Variants of a minibinder against a Chitinophaga heme-binding domain-containing protein

The target is a heme-binding domain-containing protein from Chitinophaga.

Target sequence: MKKFKWIASVLLLMFGAMQLYRPAKNQGNPQDMTTDISHVYTMPDSVHTLLQQACYDCHSNHTRYPWYTDIQPAGWWLASHVREGKEELNFQEYGNYQTKRQRNKLKRIKEQIITGAMPLSSYTFMHREAIWTPAQRQAVIAFIDSTLEKL

Starting binder sequence: PKDDKKKAKKAMLKFMKLYYKLFQEAAKLAKENFEEKYEERKDKGEEKLKKLIEEFLAVAAMLSMQIIMSYMMIQQLQQ

Here is the predicted structure of the unmutated complex.
């Protein structure tokens, strides 16, 4: 009992201290599509919606924040993924990339979709709408293939 | 500035590993406490035993959530 009380006290103090460090939220304008990938290419609305549902939380300037991300360490986990995702690929800033980089990003996106490496299983566990049907997956792949042939 | 970010990442990883280890120890102690109380109550009535089981399941769920969340953050920090 005394050992359990000591561990519980330490955990409460650590949990409390963790709540004091709150990362900045990614809350840019989701309606600002001036440099978005959908303005760079002719993209079906259905494909853009699929990308928004599965990718934009970590790969755009606006992230959806479920209630549990206000409690650390969940908030830290999400913030880390958003920061790293935006550094790798920002769909809303896609038009600002040089043409060579855009082509490489399209190939990378297709590769991640085919291998199933993205979205992460931890993300799809929390966001079930990010799971694509085979038809939805093929629609995105077909868009990418068609776009790459025109480049 | 790169050295500062690398040092902060290492400190956070060390903190999260301690947090994770403490929750694992808490889960071990919760299991031991449940086993002890189960032995005390197994022949003393269905109603008391059912309440004990329900309390343990709630505690186990809470501890499992923290273990899973801290593990996921540790994995993120190690990449």

All structures and binding outcomes described here are computational predictions, not measurements.

1. The first mutant carries Y19I in helix 1 of the binder, where the tyrosine rests against target L11, M14 and M18. For binding to the target, the edit is predicted to be detrimental, and the starting design is kept. The mutant cannot be placed on the target with confidence. A short, branched isoleucine probably cannot stand in for the full tyrosine side chain, with its ring and hydroxyl.

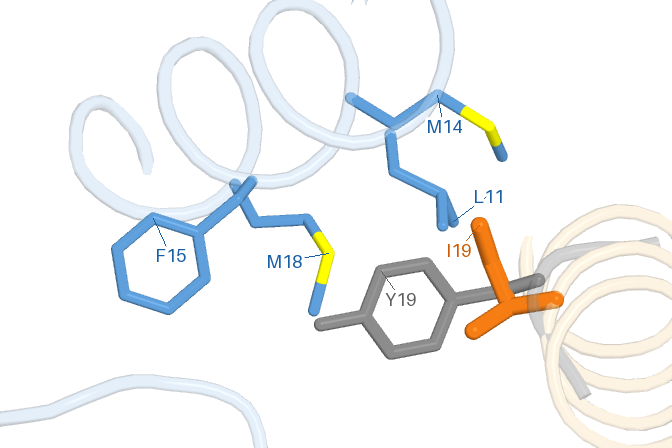
Y19I is overlaid on the earlier design's pose, with the old side chain in gray, the new one in orange and target L11, M14, F15 and M18 in blue. Throughout, dashed lines are the polar contacts of just the one model drawn; the text goes by what most predictions agree on, which may be fewer bonds.

2. M72W replaces a methionine in binder helix 2 that lies against target W77. With it in place, the target is expected to be engaged less well than by the starting design, and the edit is dropped. No reliable binding arrangement emerges. A flexible methionine can mold itself to a tryptophan ring, whereas a second bulky, rigid indole may be hard to accommodate.

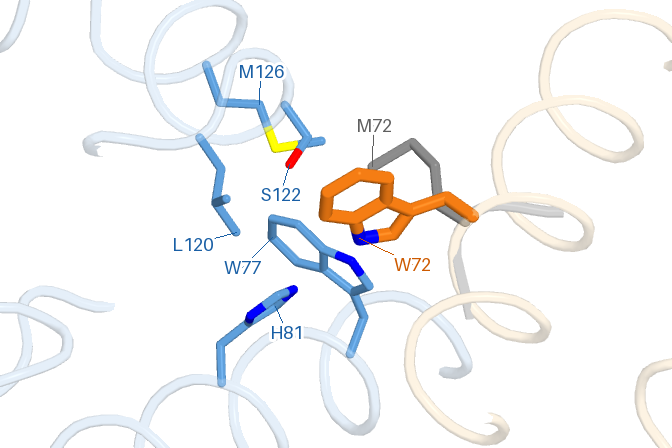
M72W is overlaid on the earlier design's pose beside target W77, H81, L120, S122 and M126.

3. F15D changes a phenylalanine in binder helix 1 that contacts target M14 and M18. This mutant's predicted engagement with the target weakens, so the phenylalanine stays. The modelled complex is too uncertain for new contacts to be assigned. Aspartate removes a broad nonpolar surface and would put a charge beside the methionines, where shedding its water is probably costly.

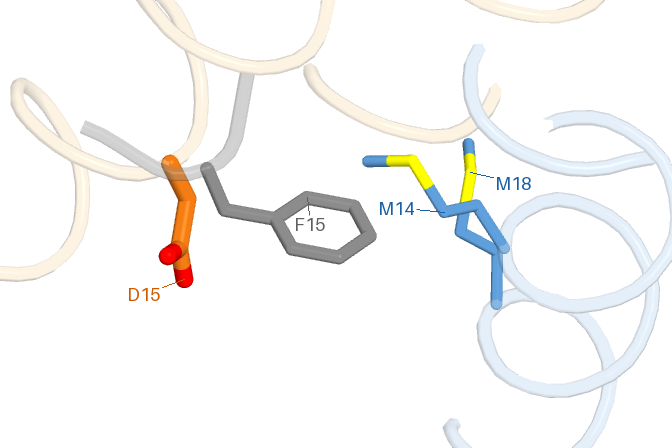
Binder F15D is overlaid on the earlier design's pose beside target M14 and M18.

4. Q76N alters a glutamine in binder helix 2 that hydrogen bonds to target S80, H81 and E84 and also nestles against S80 and H81. The calculations indicate that the edit disfavors complex formation, and it is not retained. The binder's position on the target becomes uncertain. Asparagine offers the same amide on a chain one carbon shorter, which suggests that reach matters at this polar patch.

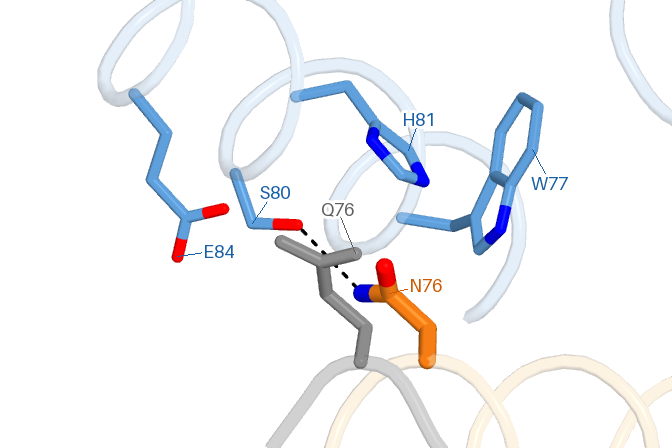
Q76N is shown with target W77, S80, H81 and E84.

5. L22A replaces a leucine in binder helix 1 that touches target L11. The edit is computed to be detrimental to binding, and the starting design remains the best so far. No dependable complex is obtained. Alanine suits a helix but is probably too small to maintain the nonpolar contact between the leucines.

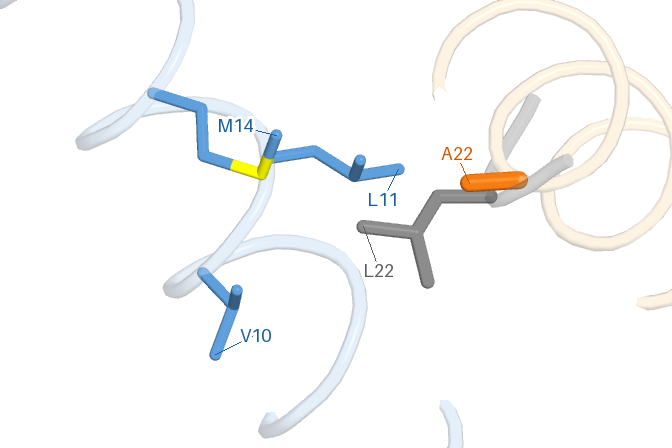
L22A is shown with target V10, L11 and M14.

6. M62F changes a methionine in binder helix 2 that has no persistent contact with the target. With it in place, the target is predicted to be engaged better than by the starting design, and M62F is carried forward. The phenylalanine makes no consistent target contact either, so the contacts do not explain the gain. An indirect effect on the binder's own packing is possible.

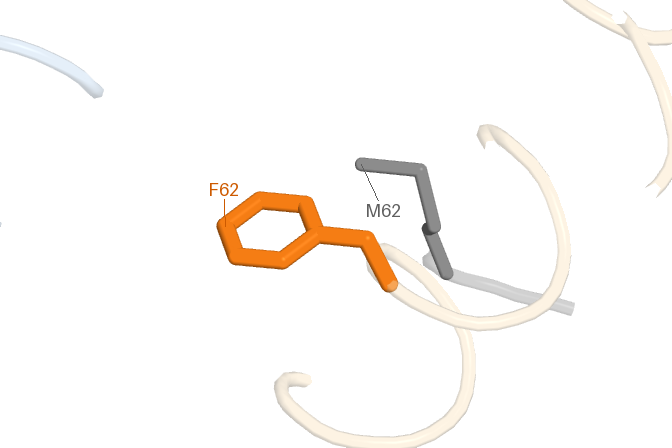
M62F is shown with no target residue close enough to be drawn.

7. L29Y, made on the M62F design, replaces a leucine in binder helix 1 that sits against target F4. The mutant's modelled engagement with the target falls sharply, and the leucine is kept. Its placement is unreliable, so the tyrosine's contacts are unknown. The larger ring and polar tip may fit poorly where a compact aliphatic side chain meets the target's phenylalanine.

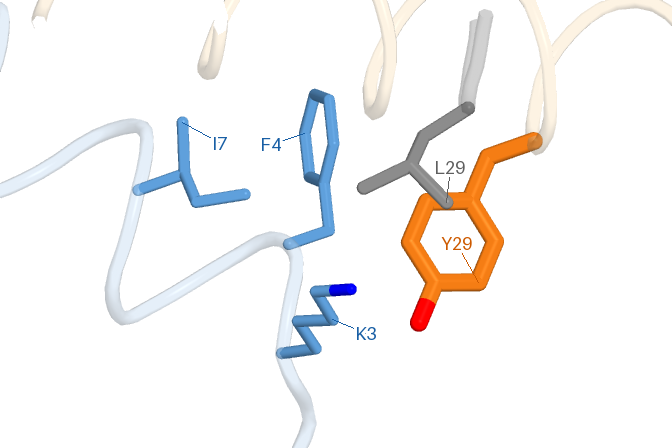
L29Y is overlaid on the earlier design's pose beside target K3, F4 and I7.

8. Y19I is now made on the M62F design, in which binder Y19 still contacts target L11, M14 and M18. The calculations indicate that it strongly disfavors complex formation relative to the best design so far, and it is discarded. As with mutant 1, no trustworthy arrangement is found. M62F evidently does not compensate for the missing tyrosine.

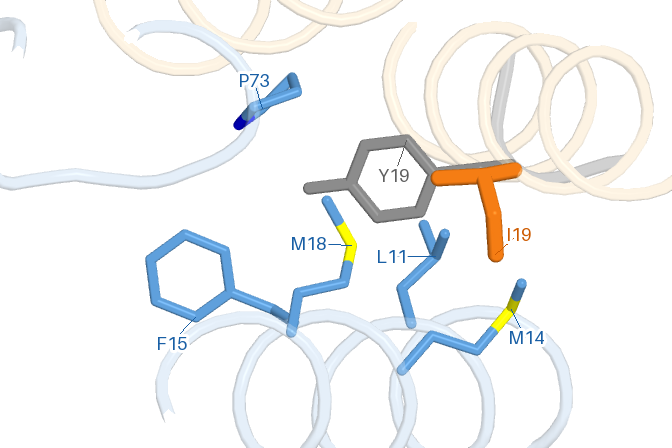
Y19I is overlaid on the earlier design's pose beside target L11, M14, F15, M18 and P73.

9. M65F replaces a methionine in binder helix 2 that lacks a stable contact with the target. For binding, the edit is predicted to be beneficial, making M62F+M65F the best design so far. The new ring lies against target Y68, I71 and A74, and binder F62, about a helical turn away, now reaches target F15. The broad, rigid phenylalanine probably covers this largely nonpolar patch better than methionine does, and it may also help seat the neighboring part of the helix.

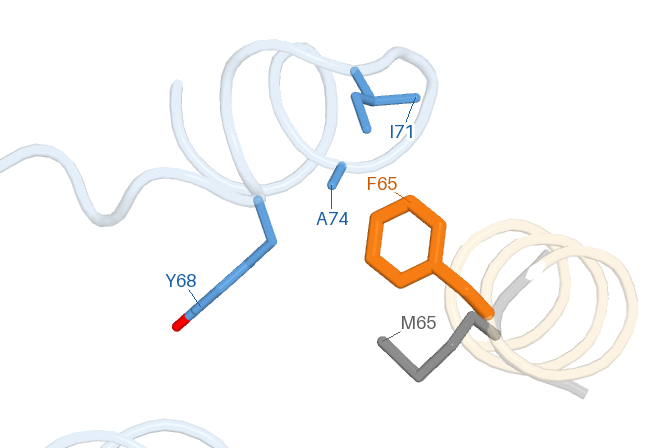
M65F is shown with target Y68, I71 and A74.

10. F65I exchanges that same binder phenylalanine, which contacts target Y68, I71 and A74, for isoleucine. With this edit, the target is expected to be engaged far less well than by the best design so far, so F65 is retained. The mutant has no well-defined position on the target. Hydrophobicity alone seems insufficient here, and the reach and flat face of the ring probably matter.

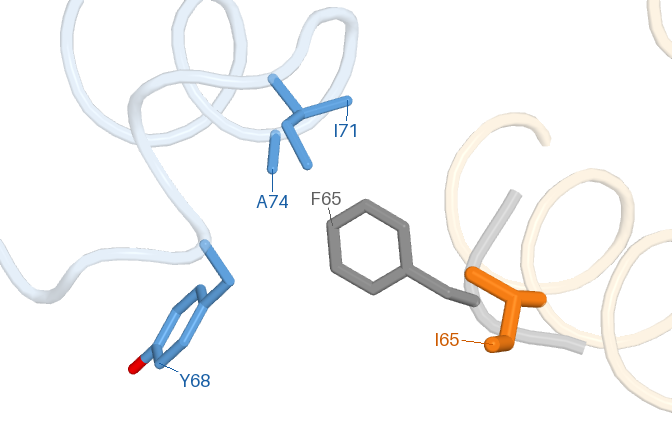
F65I is shown with target Y68, I71 and A74.

11. F15Y+M72I alters both helices: binder F15 contacts target M14 and M18, and binder M72 contacts target W77. Predicted engagement with the target drops steeply, and neither edit is kept. The complex cannot be modelled with confidence. The added hydroxyl may be unwelcome beside the methionines, and isoleucine may lack the length and flexibility to follow the tryptophan. Neither edit is tested alone, so the loss cannot be assigned to one of them.

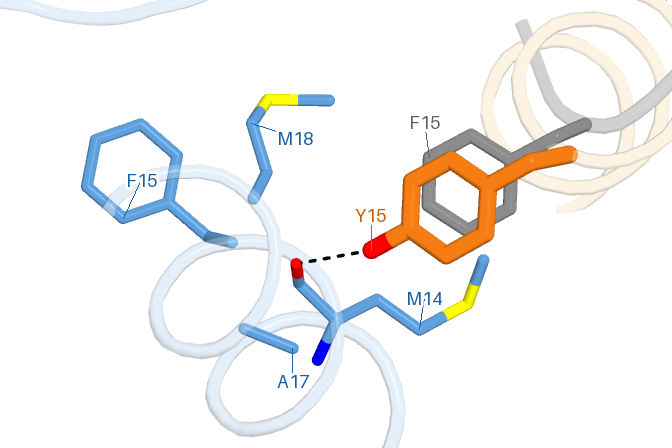
Binder F15Y is shown with target M14, F15, A17 and M18.

12. Y19F removes the hydroxyl from the binder tyrosine that rests on target L11, M14 and M18. According to the calculations, this strongly disfavors complex formation, and the tyrosine stays. The phenylalanine keeps those partners and adds target F15, so the contacts do not account for the loss. Together with Y19I, the result suggests that the whole tyrosine matters, including its hydroxyl, although no hydrogen bond from it to the target is identified.

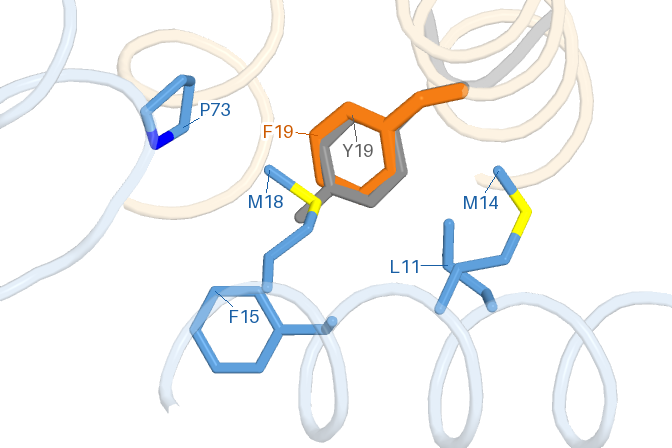
Y19F is shown with target L11, M14, F15, M18 and P73.

13. F15D+Q76T changes binder F15, which lies on target M14 and M18, and binder Q76, which hydrogen bonds to target S80, H81 and E84. The pair is predicted to be highly detrimental to binding and is set aside. No credible bound arrangement results. F15D is unfavorable alone in mutant 3 and probably contributes here. Threonine may, like asparagine, be too short for the polar patch, but its share is not isolated.

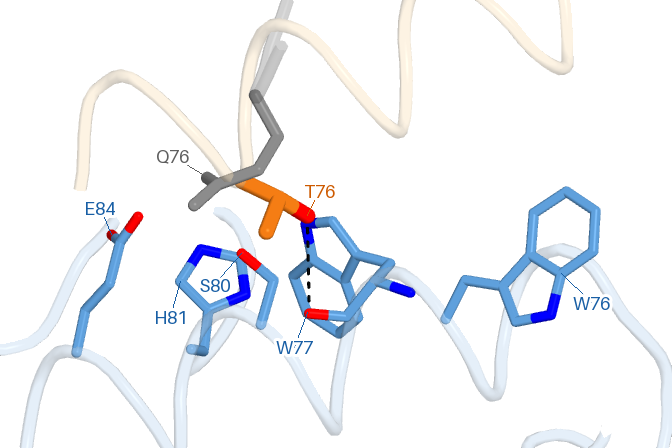
Q76T is shown with target W76, W77, S80, H81 and E84.

14. A60K+Q66P lies in binder helix 2, where A60 has no lasting target contact, while Q66 touches target F15 and hydrogen bonds to the backbone of target Q72. With both edits in place, the target is predicted to be engaged less well than by the best design so far, and both are dropped. Neither new residue holds a target contact. Binder F62 loses target F15 and binder F65 loses target Y68, while binder M12, L22 and L29 gain target Y21, I7 and K3, respectively. Proline removes the side-chain amide and may distort the helix, shifting the binder, although a contribution from A60K cannot be excluded.

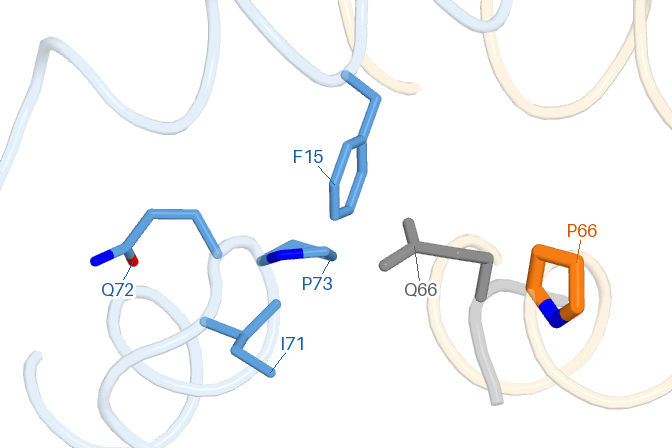
Q66P is shown with target F15, I71, Q72 and P73.

15. F23L+R41L lies in binder helix 1, where F23 contacts target L11 and R41 has no regular partner on the target. The mutant's predicted engagement strengthens, and both edits join M62F+M65F in the best design so far. Binder L23 still contacts target L11 and binder L41 gains no partner, so the contacts offer no clear explanation. The smaller side chain at position 23 may fit more comfortably, or leucine at position 41 may stabilize the binder's fold, but the two effects are not separated.

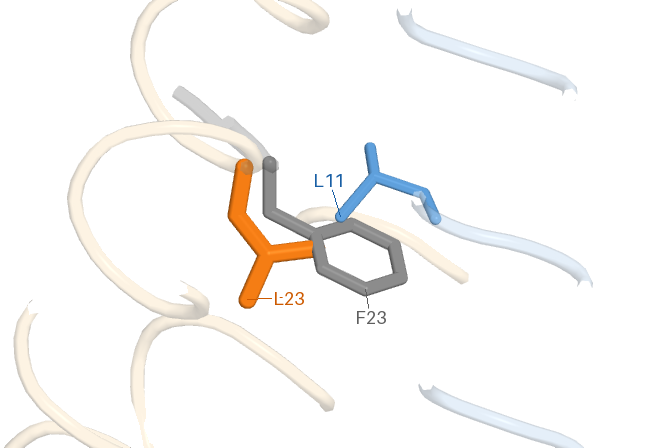
F23L is shown with target L11.

16. A26L+K31L also lies in binder helix 1, where A26 only grazes target F4, I7 and L11, and K31 makes no sustained target contact. The calculations indicate that the pair is roughly neutral toward complex formation, and it is not carried forward. Binder L26 now fits against target F4, I7, A8 and L11, and binder L22 gains target I7, while binder L31 stays out of the interface. The extra packing brings no evident benefit, perhaps because a cost of one edit or the other offsets it.

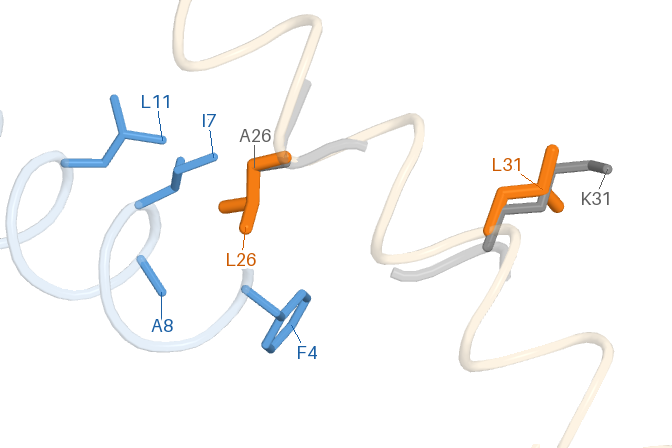
A26L+K31L is shown with target F4, I7, A8 and L11.

17. Q79A changes the binder's C-terminal residue, which lies beyond helix 2 and only brushes target E84. For binding to the target, the edit is predicted to be about neutral, and the best design so far is unchanged. The alanine has no consistent target contact, and the glutamine's marginal one probably contributes little.

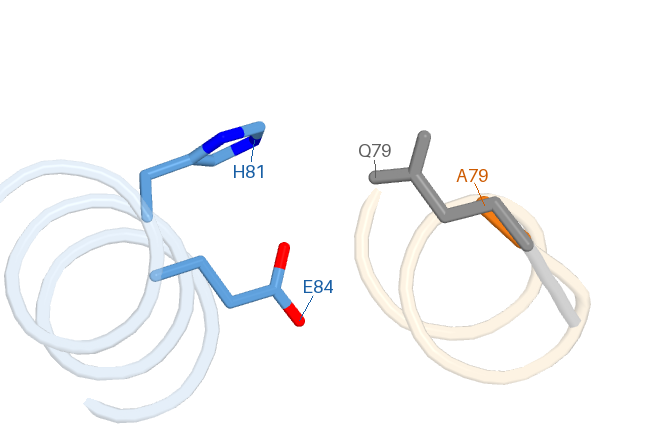
Q79A is shown with target H81 and E84.

The best design overall is mutant 15, which carries F23L+R41L+M62F+M65F. It is predicted to bind far better than the starting design, and its interface is modelled with confidence.

Final binder sequence: PKDDKKKAKKAMLKFMKLYYKLLQEAAKLAKENFEEKYEELKDKGEEKLKKLIEEFLAVAAFLSFQIIMSYMMIQQLQQ

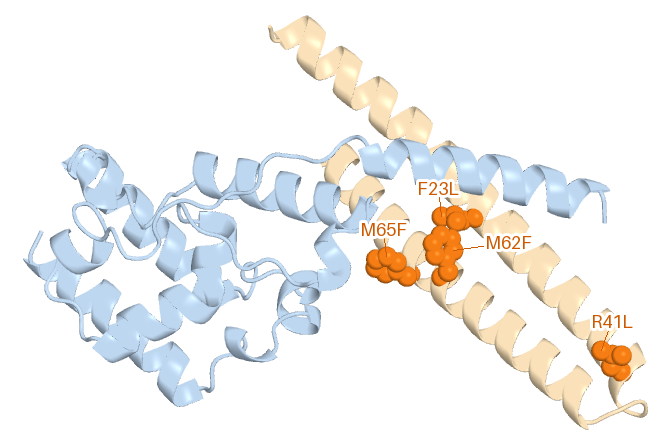
The whole final complex is shown with the target in pale blue, the binder in pale orange and the side chains that differ from the start as orange spheres.

The predictions favor a binder that covers the target's mostly nonpolar helical surface with side chains of well-matched shape. On binder helix 1, they favor phenylalanine at position 15 against target M14 and M18, tyrosine at 19 against target L11, M14 and M18, and leucines at 22 and 29 against target L11 and F4, respectively. Leucines at binder positions 23 and 41 are supported only as a pair. Binder M12 and M16 cover target W76, binder L18 meets target M14, and binder E25 forms a salt bridge with target K3, although none of these is varied.

On binder helix 2, the predictions favor phenylalanine at 62 against target F15 and at 65 against target Y68, I71 and A74. Binder methionines 69, 72 and 73 gather around target W77, with methionine preferred to tryptophan at 72. Glutamine at binder position 76 appears to supply the reach needed for target S80, H81 and E84, and glutamine at 66 bonds to the backbone of target Q72.

The changes to avoid in the binder, on this computed evidence, are aspartate at 15, loss of the tyrosine or just its hydroxyl at 19, smaller side chains at 22, 65 and 76, bulky aromatics at 29 and 72, and probably proline at 66. Added contacts alone do not ensure better predicted binding.